A minibinder against a DUF596 domain-containing protein

This site on the DUF596 domain-containing protein from Enterobacterales mixes two kinds of chemistry. Aspartates and glutamates, which are costly to take out of water, lie beside leucines and aromatic rings, which are favorable to bury. A binder has to accommodate both, and here the candidate is a 72-residue minibinder that presents two helices to the target.

The target sequence is: MIKSISENEYKELADAAEGQTLDAVLCYSIPEKVPADFSFEDRKEIFLWVLTRLLNDGRIKLAKHSKFLEGSVEEQVERFRKALPKTEVEMDDGLWFFDDRCPGGAVWILPNGSLNWT

The starting binder is: EPKNREEFKARHKQLFEEFRALLAEHRELKESGKLTPELQADFEAKREVFEKQFKAVNERGRELLLEAIARR

The predicted pose of the binder on its target:
């Protein structure tokens, strides 16, 4: 069972989510061909992988209270891993990303170099 | 219902802005001491509607994403 997304799926995800809040990124963190045993834990792992890629590829930065998060990409992603809700109910259909428990929100670095703060 | 990526992004952004306005209203009432049980119940009802709207819009956005992947 493949519980990851391909490079093509990632590129389409990044373009579709550009300018959007992280709840959209999580929603898109699922392979085109969904395994029958695909779980919330699997979606969270894909989300964390996508988040790492978006940061490393320079598509986003993370910020909270108008300040960029400090630390390496790996440290920032680990904060999300620890903070993400354990259950889908606690995810509140994505509204968790607007809660103070969320470590940060996306700031998109657009092709012209301008920033799109979500 | 959004028919393409641009309409989806516009609709999602509209919902995001409306929800942030709801949160700002709620915070102001709470900080000013004007948050009654009736206003809290009203906030909770509106929040639940936004939950459903965000879920629906994001699912539609995912459908559009899958269509784009299939065209590649």
């Amino acid at each position: 069972m493949i519980k990851s997304i391909s490079e093509n799926e990632y590129k389409e995800l990044a373009d579709a989510a550009e300018g959007q809040t992280l709840d959209a990124v999580l929603c898109y963190s699922i392979p085109e061909k969904v395994p029958a045993d695909f779980s919330f834990e699997d979606r969270k792992e894909i989300f964390l992988w996508v988040l790492t890629r978006l940061l490393n590829d320079g598509r986003i930065k993370l910020a909270k209270h108008s300040k960029f998060l400090e630390g390496s990409v790996e440290e920032q992603v680990e904060r999300f891993r620890k903070a993400l809700p354990k259950t889908e109910v606690e995810m509140d259909d994505g509204l968790w990303f607007f809660d103070d428990r969320c470590p940060g929100g996306a700031v998109w670095i657009l092709p012209n170099g301008s920033l799109n703060w979500t | 219902e959004p028919k393409n990526r641009e309409e989806f992004k516009a609709r999602h952004k509209q919902l995001f802005e409306e929800f942030r306005a709801l949160l700002a209203e709620h915070r102001e009432l709470k900080e000013s001491g004007k948050l009654t049980p009736e206003l809290q119940a009203d906030f909770e009802a509106k929040r639940e509607v936004f939950e459903k709207q965000f879920k629906a819009v994001n699912e539609r956005g995912r459908e559009l994403l899958l269509e784009a992947i299939a065209r590649r």

All structures and changes in binding described here are computed, and none has been confirmed by experiment.

The first step is E51W, on the binder's second helix. Glu51 lies against the target's Asp92, Asp93 and Leu95, with its negative charge close to both aspartates. The model predicts essentially unaltered binding, so the edit is dropped. The variant cannot be placed reliably, but the tie suggests that trading the acid for a large ring brings no net benefit.

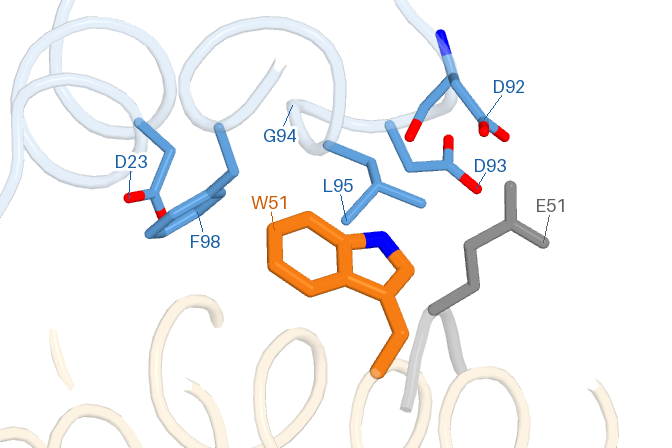
E51W, with the old side chain in gray, the new one in orange and target residues, including Asp92, Asp93 and Leu95, in blue. Only one of the repeated predictions is pictured each time, with dashes for its possible hydrogen bonds; the text counts only contacts that most of the models share.

N58D changes a second-helix asparagine that hydrogen-bonds to the target's Asp23 and rests against Cys27. After this edit, the predicted affinity is lower, and Asn58 stays. The new geometry is uncertain, though aspartate lacks the amide's hydrogen-bond donor and would presumably be repelled by Asp23.

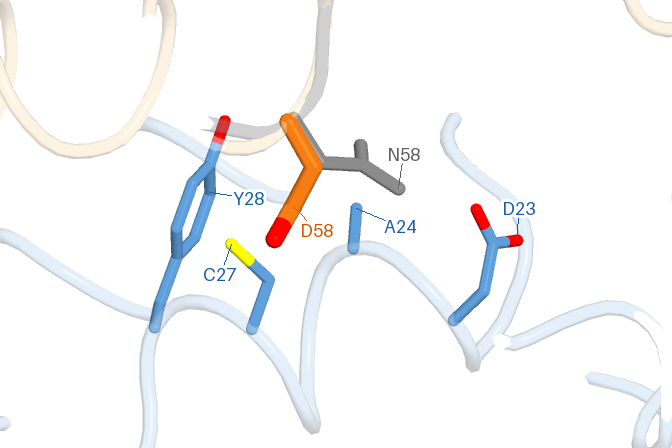
N58D laid onto the earlier design's pose, with target Asp23, Ala24, Cys27 and Tyr28.

A68H sits near the end of that helix, where alanine only grazes the target's Glu12. The computed verdict on this variant is an impaired binder, and it is set aside. No dependable structure emerges, so the contacts offer no explanation.

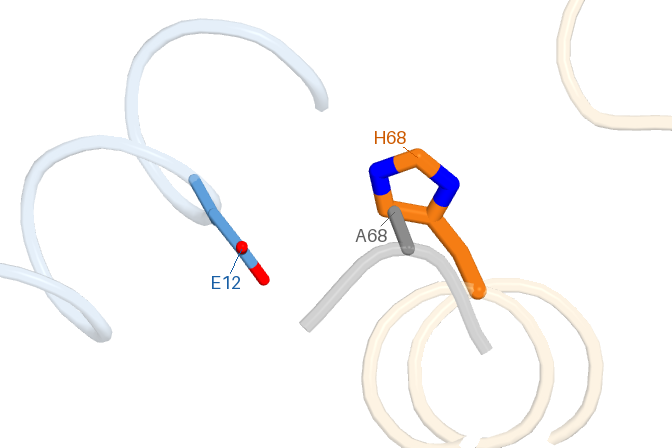
A68H beside target Glu12.

R5L moves to the first helix, where Arg5 forms a salt bridge with the target's Glu12 and touches Ala16. Against the best design so far, still the starting one, R5L is predicted to lose on binding. The leucine's placement is unresolved, but it cannot pair with a carboxylate, which may be the cost.

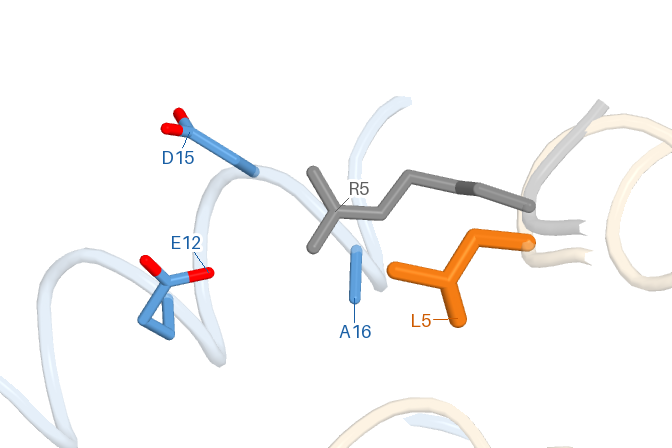
R5L with target Glu12, Asp15 and Ala16.

L65S alters a second-helix leucine nestled among the target's Glu12, Leu13 and Tyr28. In this variant, predicted recognition of the target is poorer, so leucine is retained. There is no trustworthy pose to inspect; serine is probably too short and polar to cover this patch.

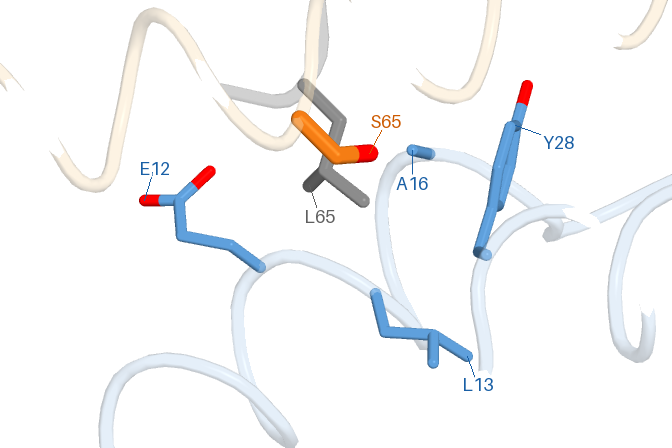
L65S laid onto the earlier design's pose, with target Glu12, Leu13, Ala16 and Tyr28.

H12F replaces a first-helix histidine that hydrogen-bonds to the target's Gln20 and Asp23. The expected effect is that binding gets weaker, and His12 remains. Although the variant's contacts are undetermined, a phenyl ring has no nitrogens to make those bonds, so this position appears to need more than an aromatic shape.

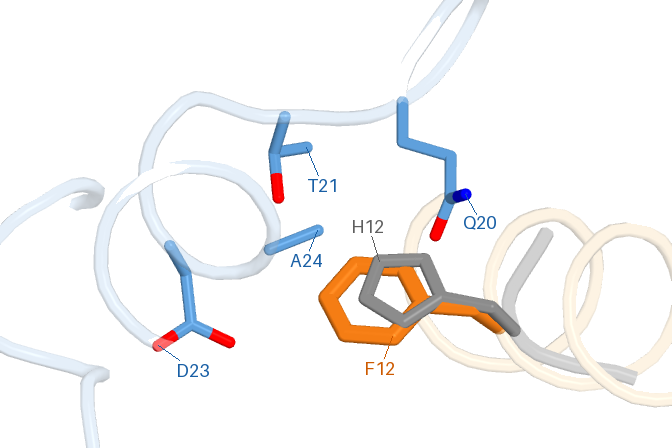
H12F with target Gln20, Thr21, Asp23 and Ala24.

E51R returns to the binder glutamate that faces the target's Asp92 and Asp93. The model predicts greatly improved binding, and this becomes the best design so far. Arg51 keeps the packing against both aspartates and Leu95 and adds a salt bridge to Asp93, while the binder's Arg62 gains contact with target Cys27. Turning repulsion into attraction is the probable reason, since tryptophan also removes the negative charge and yet only ties.

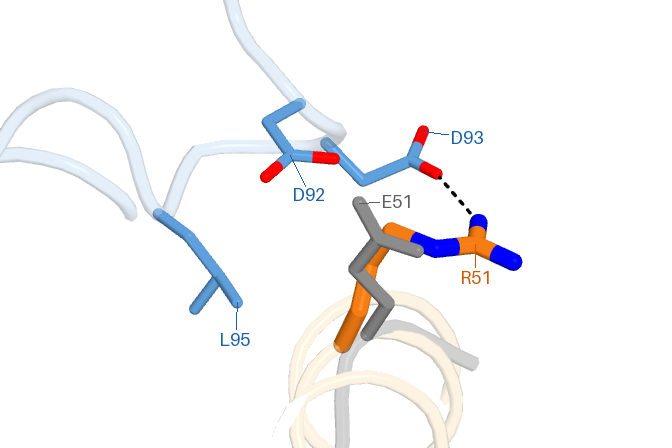
E51R with target Asp92, Asp93 and Leu95.

With Arg51 carried forward, A68L revisits the alanine at the fringe of the target's Glu12. After this edit, the computed affinity is about the same, and alanine stays. Leu68 makes fuller contact with Glu12, but the binder's Arg5 and Arg72 both lose their salt bridges to that residue. The gain and the losses may simply cancel.

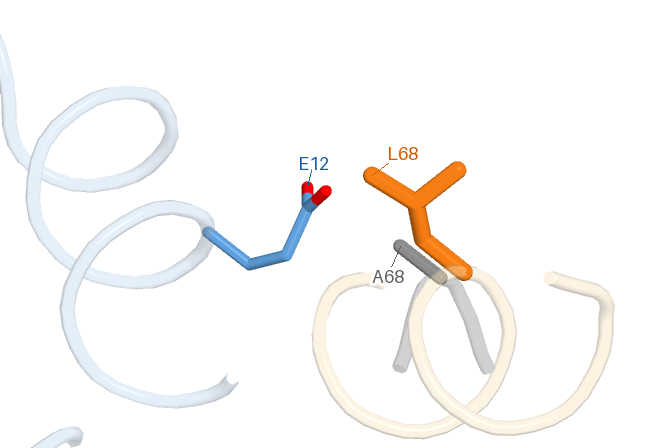
A68L beside target Glu12.

R62Y changes a second-helix arginine that lies along the target's Cys27, Tyr28 and Ile30 without forming a salt bridge. The predicted verdict is an improved binder, making E51R/R62Y the best design so far. Tyr62 rests on Tyr28 and Ile30, gives up Cys27, and in this design hydrogen-bonds to the Ile30 backbone. A neutral ring plausibly suits this largely nonpolar patch better than an unpaired charge does.

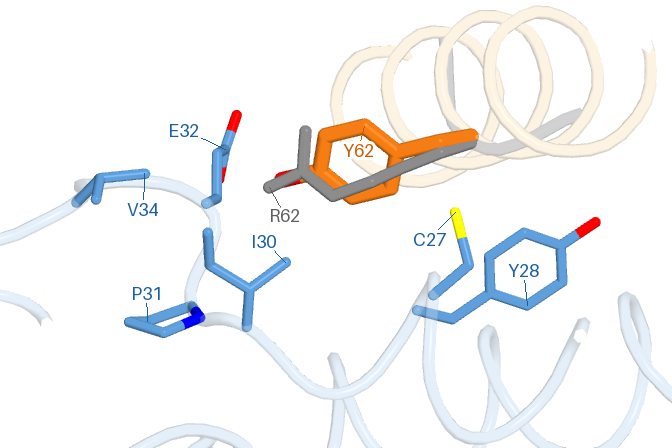
R62Y with target Cys27, Tyr28, Ile30, Pro31 and their neighbors.

R51K exchanges one positive side chain for another, at the arginine that bridges to the target's Asp93 and touches Asp92 and Leu95. Against the best design so far, it is predicted to lose on binding by a wide margin, and Arg51 stays. Lys51 touches the same residues but pairs with Asp92. Elsewhere, the binder's Lys55 leaves Asp93, its Arg20 leaves target Phe98, and its His12 loses the hydrogen bond to target Gln20. Charge alone seems insufficient; arginine's longer reach and broad guanidinium group may be what engages Asp93.

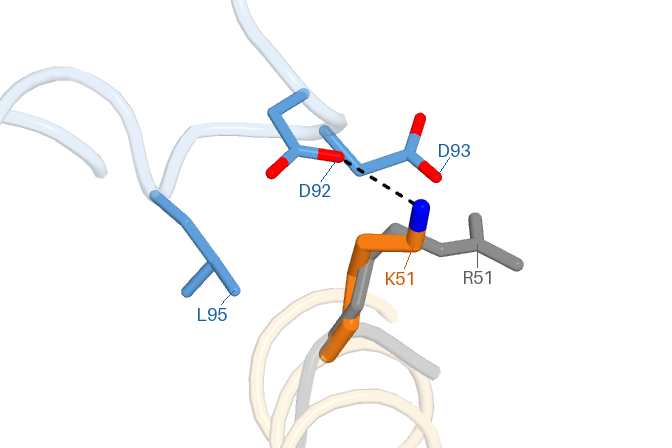
R51K with target Asp92, Asp93 and Leu95.

R47L lies one helical turn away, where Arg47 pairs with the target's Asp92 and leans on Leu95. In this variant, modelled recognition is far poorer, and the edit is discarded. Leu47 hardly reaches Leu95, the binder's Arg51 switches its salt bridge from Asp93 to Asp92, and first-helix contacts with target Thr21 and Phe98 are lost. The implication is that each aspartate is best served by its own arginine.

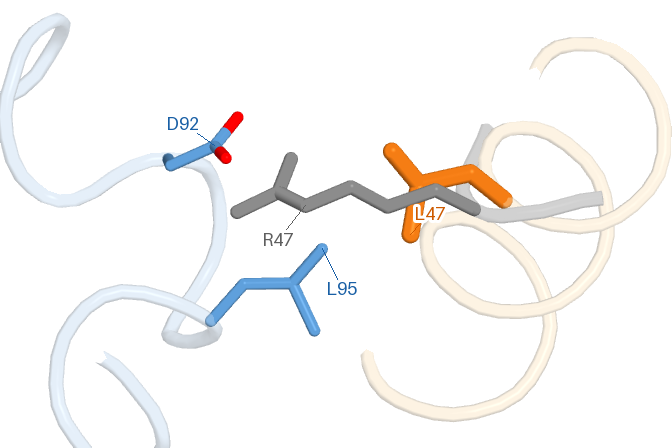
R47L with target Asp92 and Leu95.

F19N edits a first-helix phenylalanine that sits against the target's Leu95 and Phe98. The predicted effect is much weaker binding, so Phe19 is kept. Asn19 still meets Phe98 but no longer Leu95, and an added salt bridge from the binder's Arg51 to target Asp92 does not make up the difference. A small polar amide is presumably a poor cover for this hydrophobic surface.

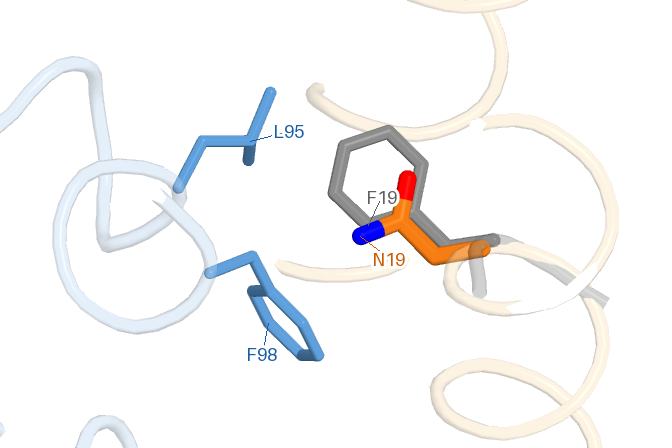
F19N with target Leu95 and Phe98.

K34E reverses a charge in the loop between the binder's helices, where Lys34 has no persistent contact with the target. The model predicts roughly unaltered binding, and the edit is not taken up. Glu34 finds no lasting partner either, so the position is probably too remote for its charge to matter.

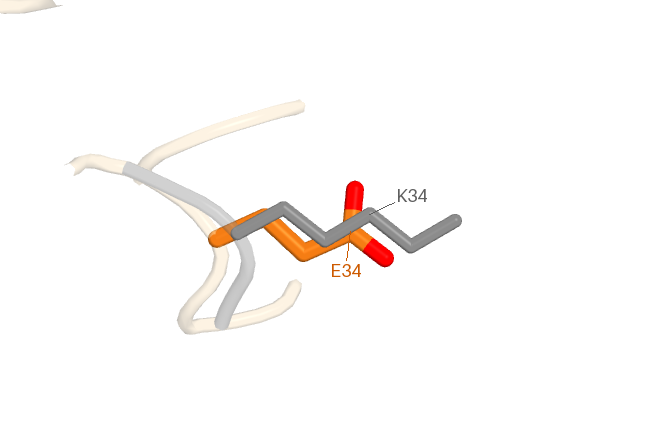
K34E, with no target residue near enough to be drawn.

R51Y puts a phenol in place of the arginine that pairs with the target's Asp93 and lies against Asp92 and Leu95. After this edit, the expected affinity is far lower, and arginine is retained. The tyrosine cannot be located with confidence. Like tryptophan it is neutral, and it probably leaves the aspartates short of a charged partner.

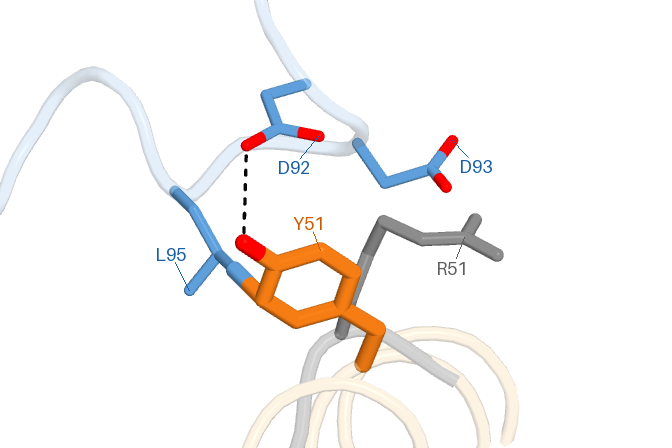
R51Y with target Asp92, Asp93 and Leu95.

F8V shortens a first-helix side chain that touches the target's Tyr28 in the starting design and Gln20 in the best design so far. The computed verdict is an improved binder, and F8V/E51R/R62Y goes forward. Val8 itself only brushes Gln20 and Tyr28. Elsewhere on the binder, Arg5 gains contact with target Asp15, Asn58 gains target Ala24, and His12 moves a hydrogen bond from target Gln20 to Thr21, while Arg20 lets go of target Phe98 and Thr118. Valine's own contacts do not explain the result; less bulk may let the rest of the interface settle more favorably.

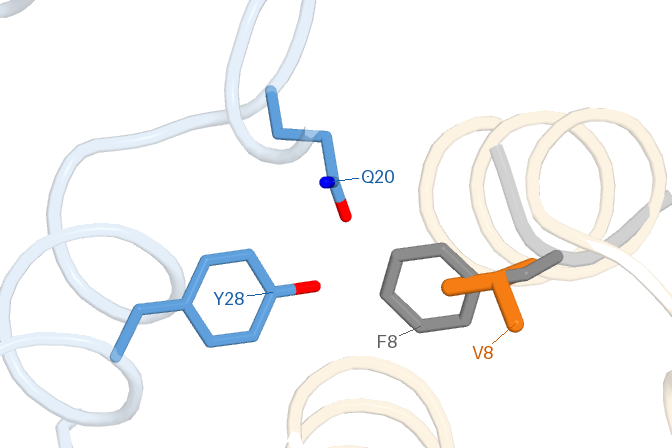
F8V with target Gln20 and Tyr28.

L65K introduces a charge at the binder leucine that now touches the target's Glu12, Leu13, Ala16 and Tyr28. Against the best design so far, it is expected to tie on binding, and leucine stays. Lys65 keeps all those neighbors, while the binder's Leu23 gains target Phe98 and its Tyr62 loses the hydrogen bond to the target's Ile30 backbone. Lysine's long hydrocarbon stem can apparently stand in for leucine in a way that serine cannot.

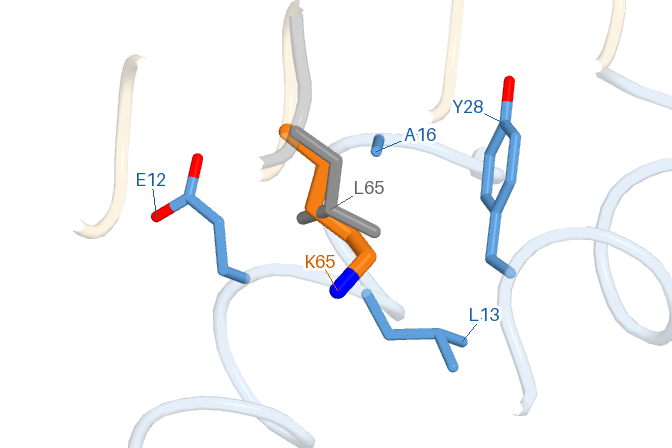
L65K with target Glu12, Leu13, Ala16 and Tyr28.

The best design overall is F8V/E51R/R62Y, which has a confidently modelled interface and is predicted to bind far better than the start. Its sequence is: EPKNREEVKARHKQLFEEFRALLAEHRELKESGKLTPELQADFEAKREVFRKQFKAVNERGYELLLEAIARR

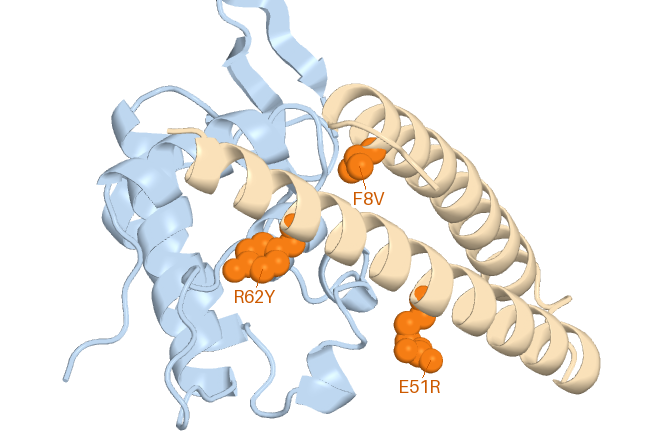
The whole final complex, with the target in pale blue, the binder in pale orange and the F8V/E51R/R62Y side chains as orange spheres.

What the predictions favor most clearly is arginine at binder positions 47 and 51, facing the target's Asp92 and Asp93, together with a large hydrophobic side chain such as phenylalanine at 19, covering target Leu95 and Phe98. The binder's Phe16 and Phe54 share that hydrophobic patch, although no edit tests them. Around the target's Asp23, the preference is for hydrogen-bonding side chains, histidine at binder position 12 and asparagine at 58, while target Glu12 is well matched by arginine at 5. Near the target's Tyr28, the binder fares best with tyrosine at 62, a side chain with substantial aliphatic length at 65, and the smaller valine over phenylalanine at 8.

The predictions argue against placing acids opposite the target's aspartates, putting small polar residues over its hydrophobic patches, or replacing its polar partners with nonpolar side chains. Extra bulk at binder position 68 brings no predicted gain, and at 51 neither an aromatic ring nor even lysine is expected to substitute for arginine.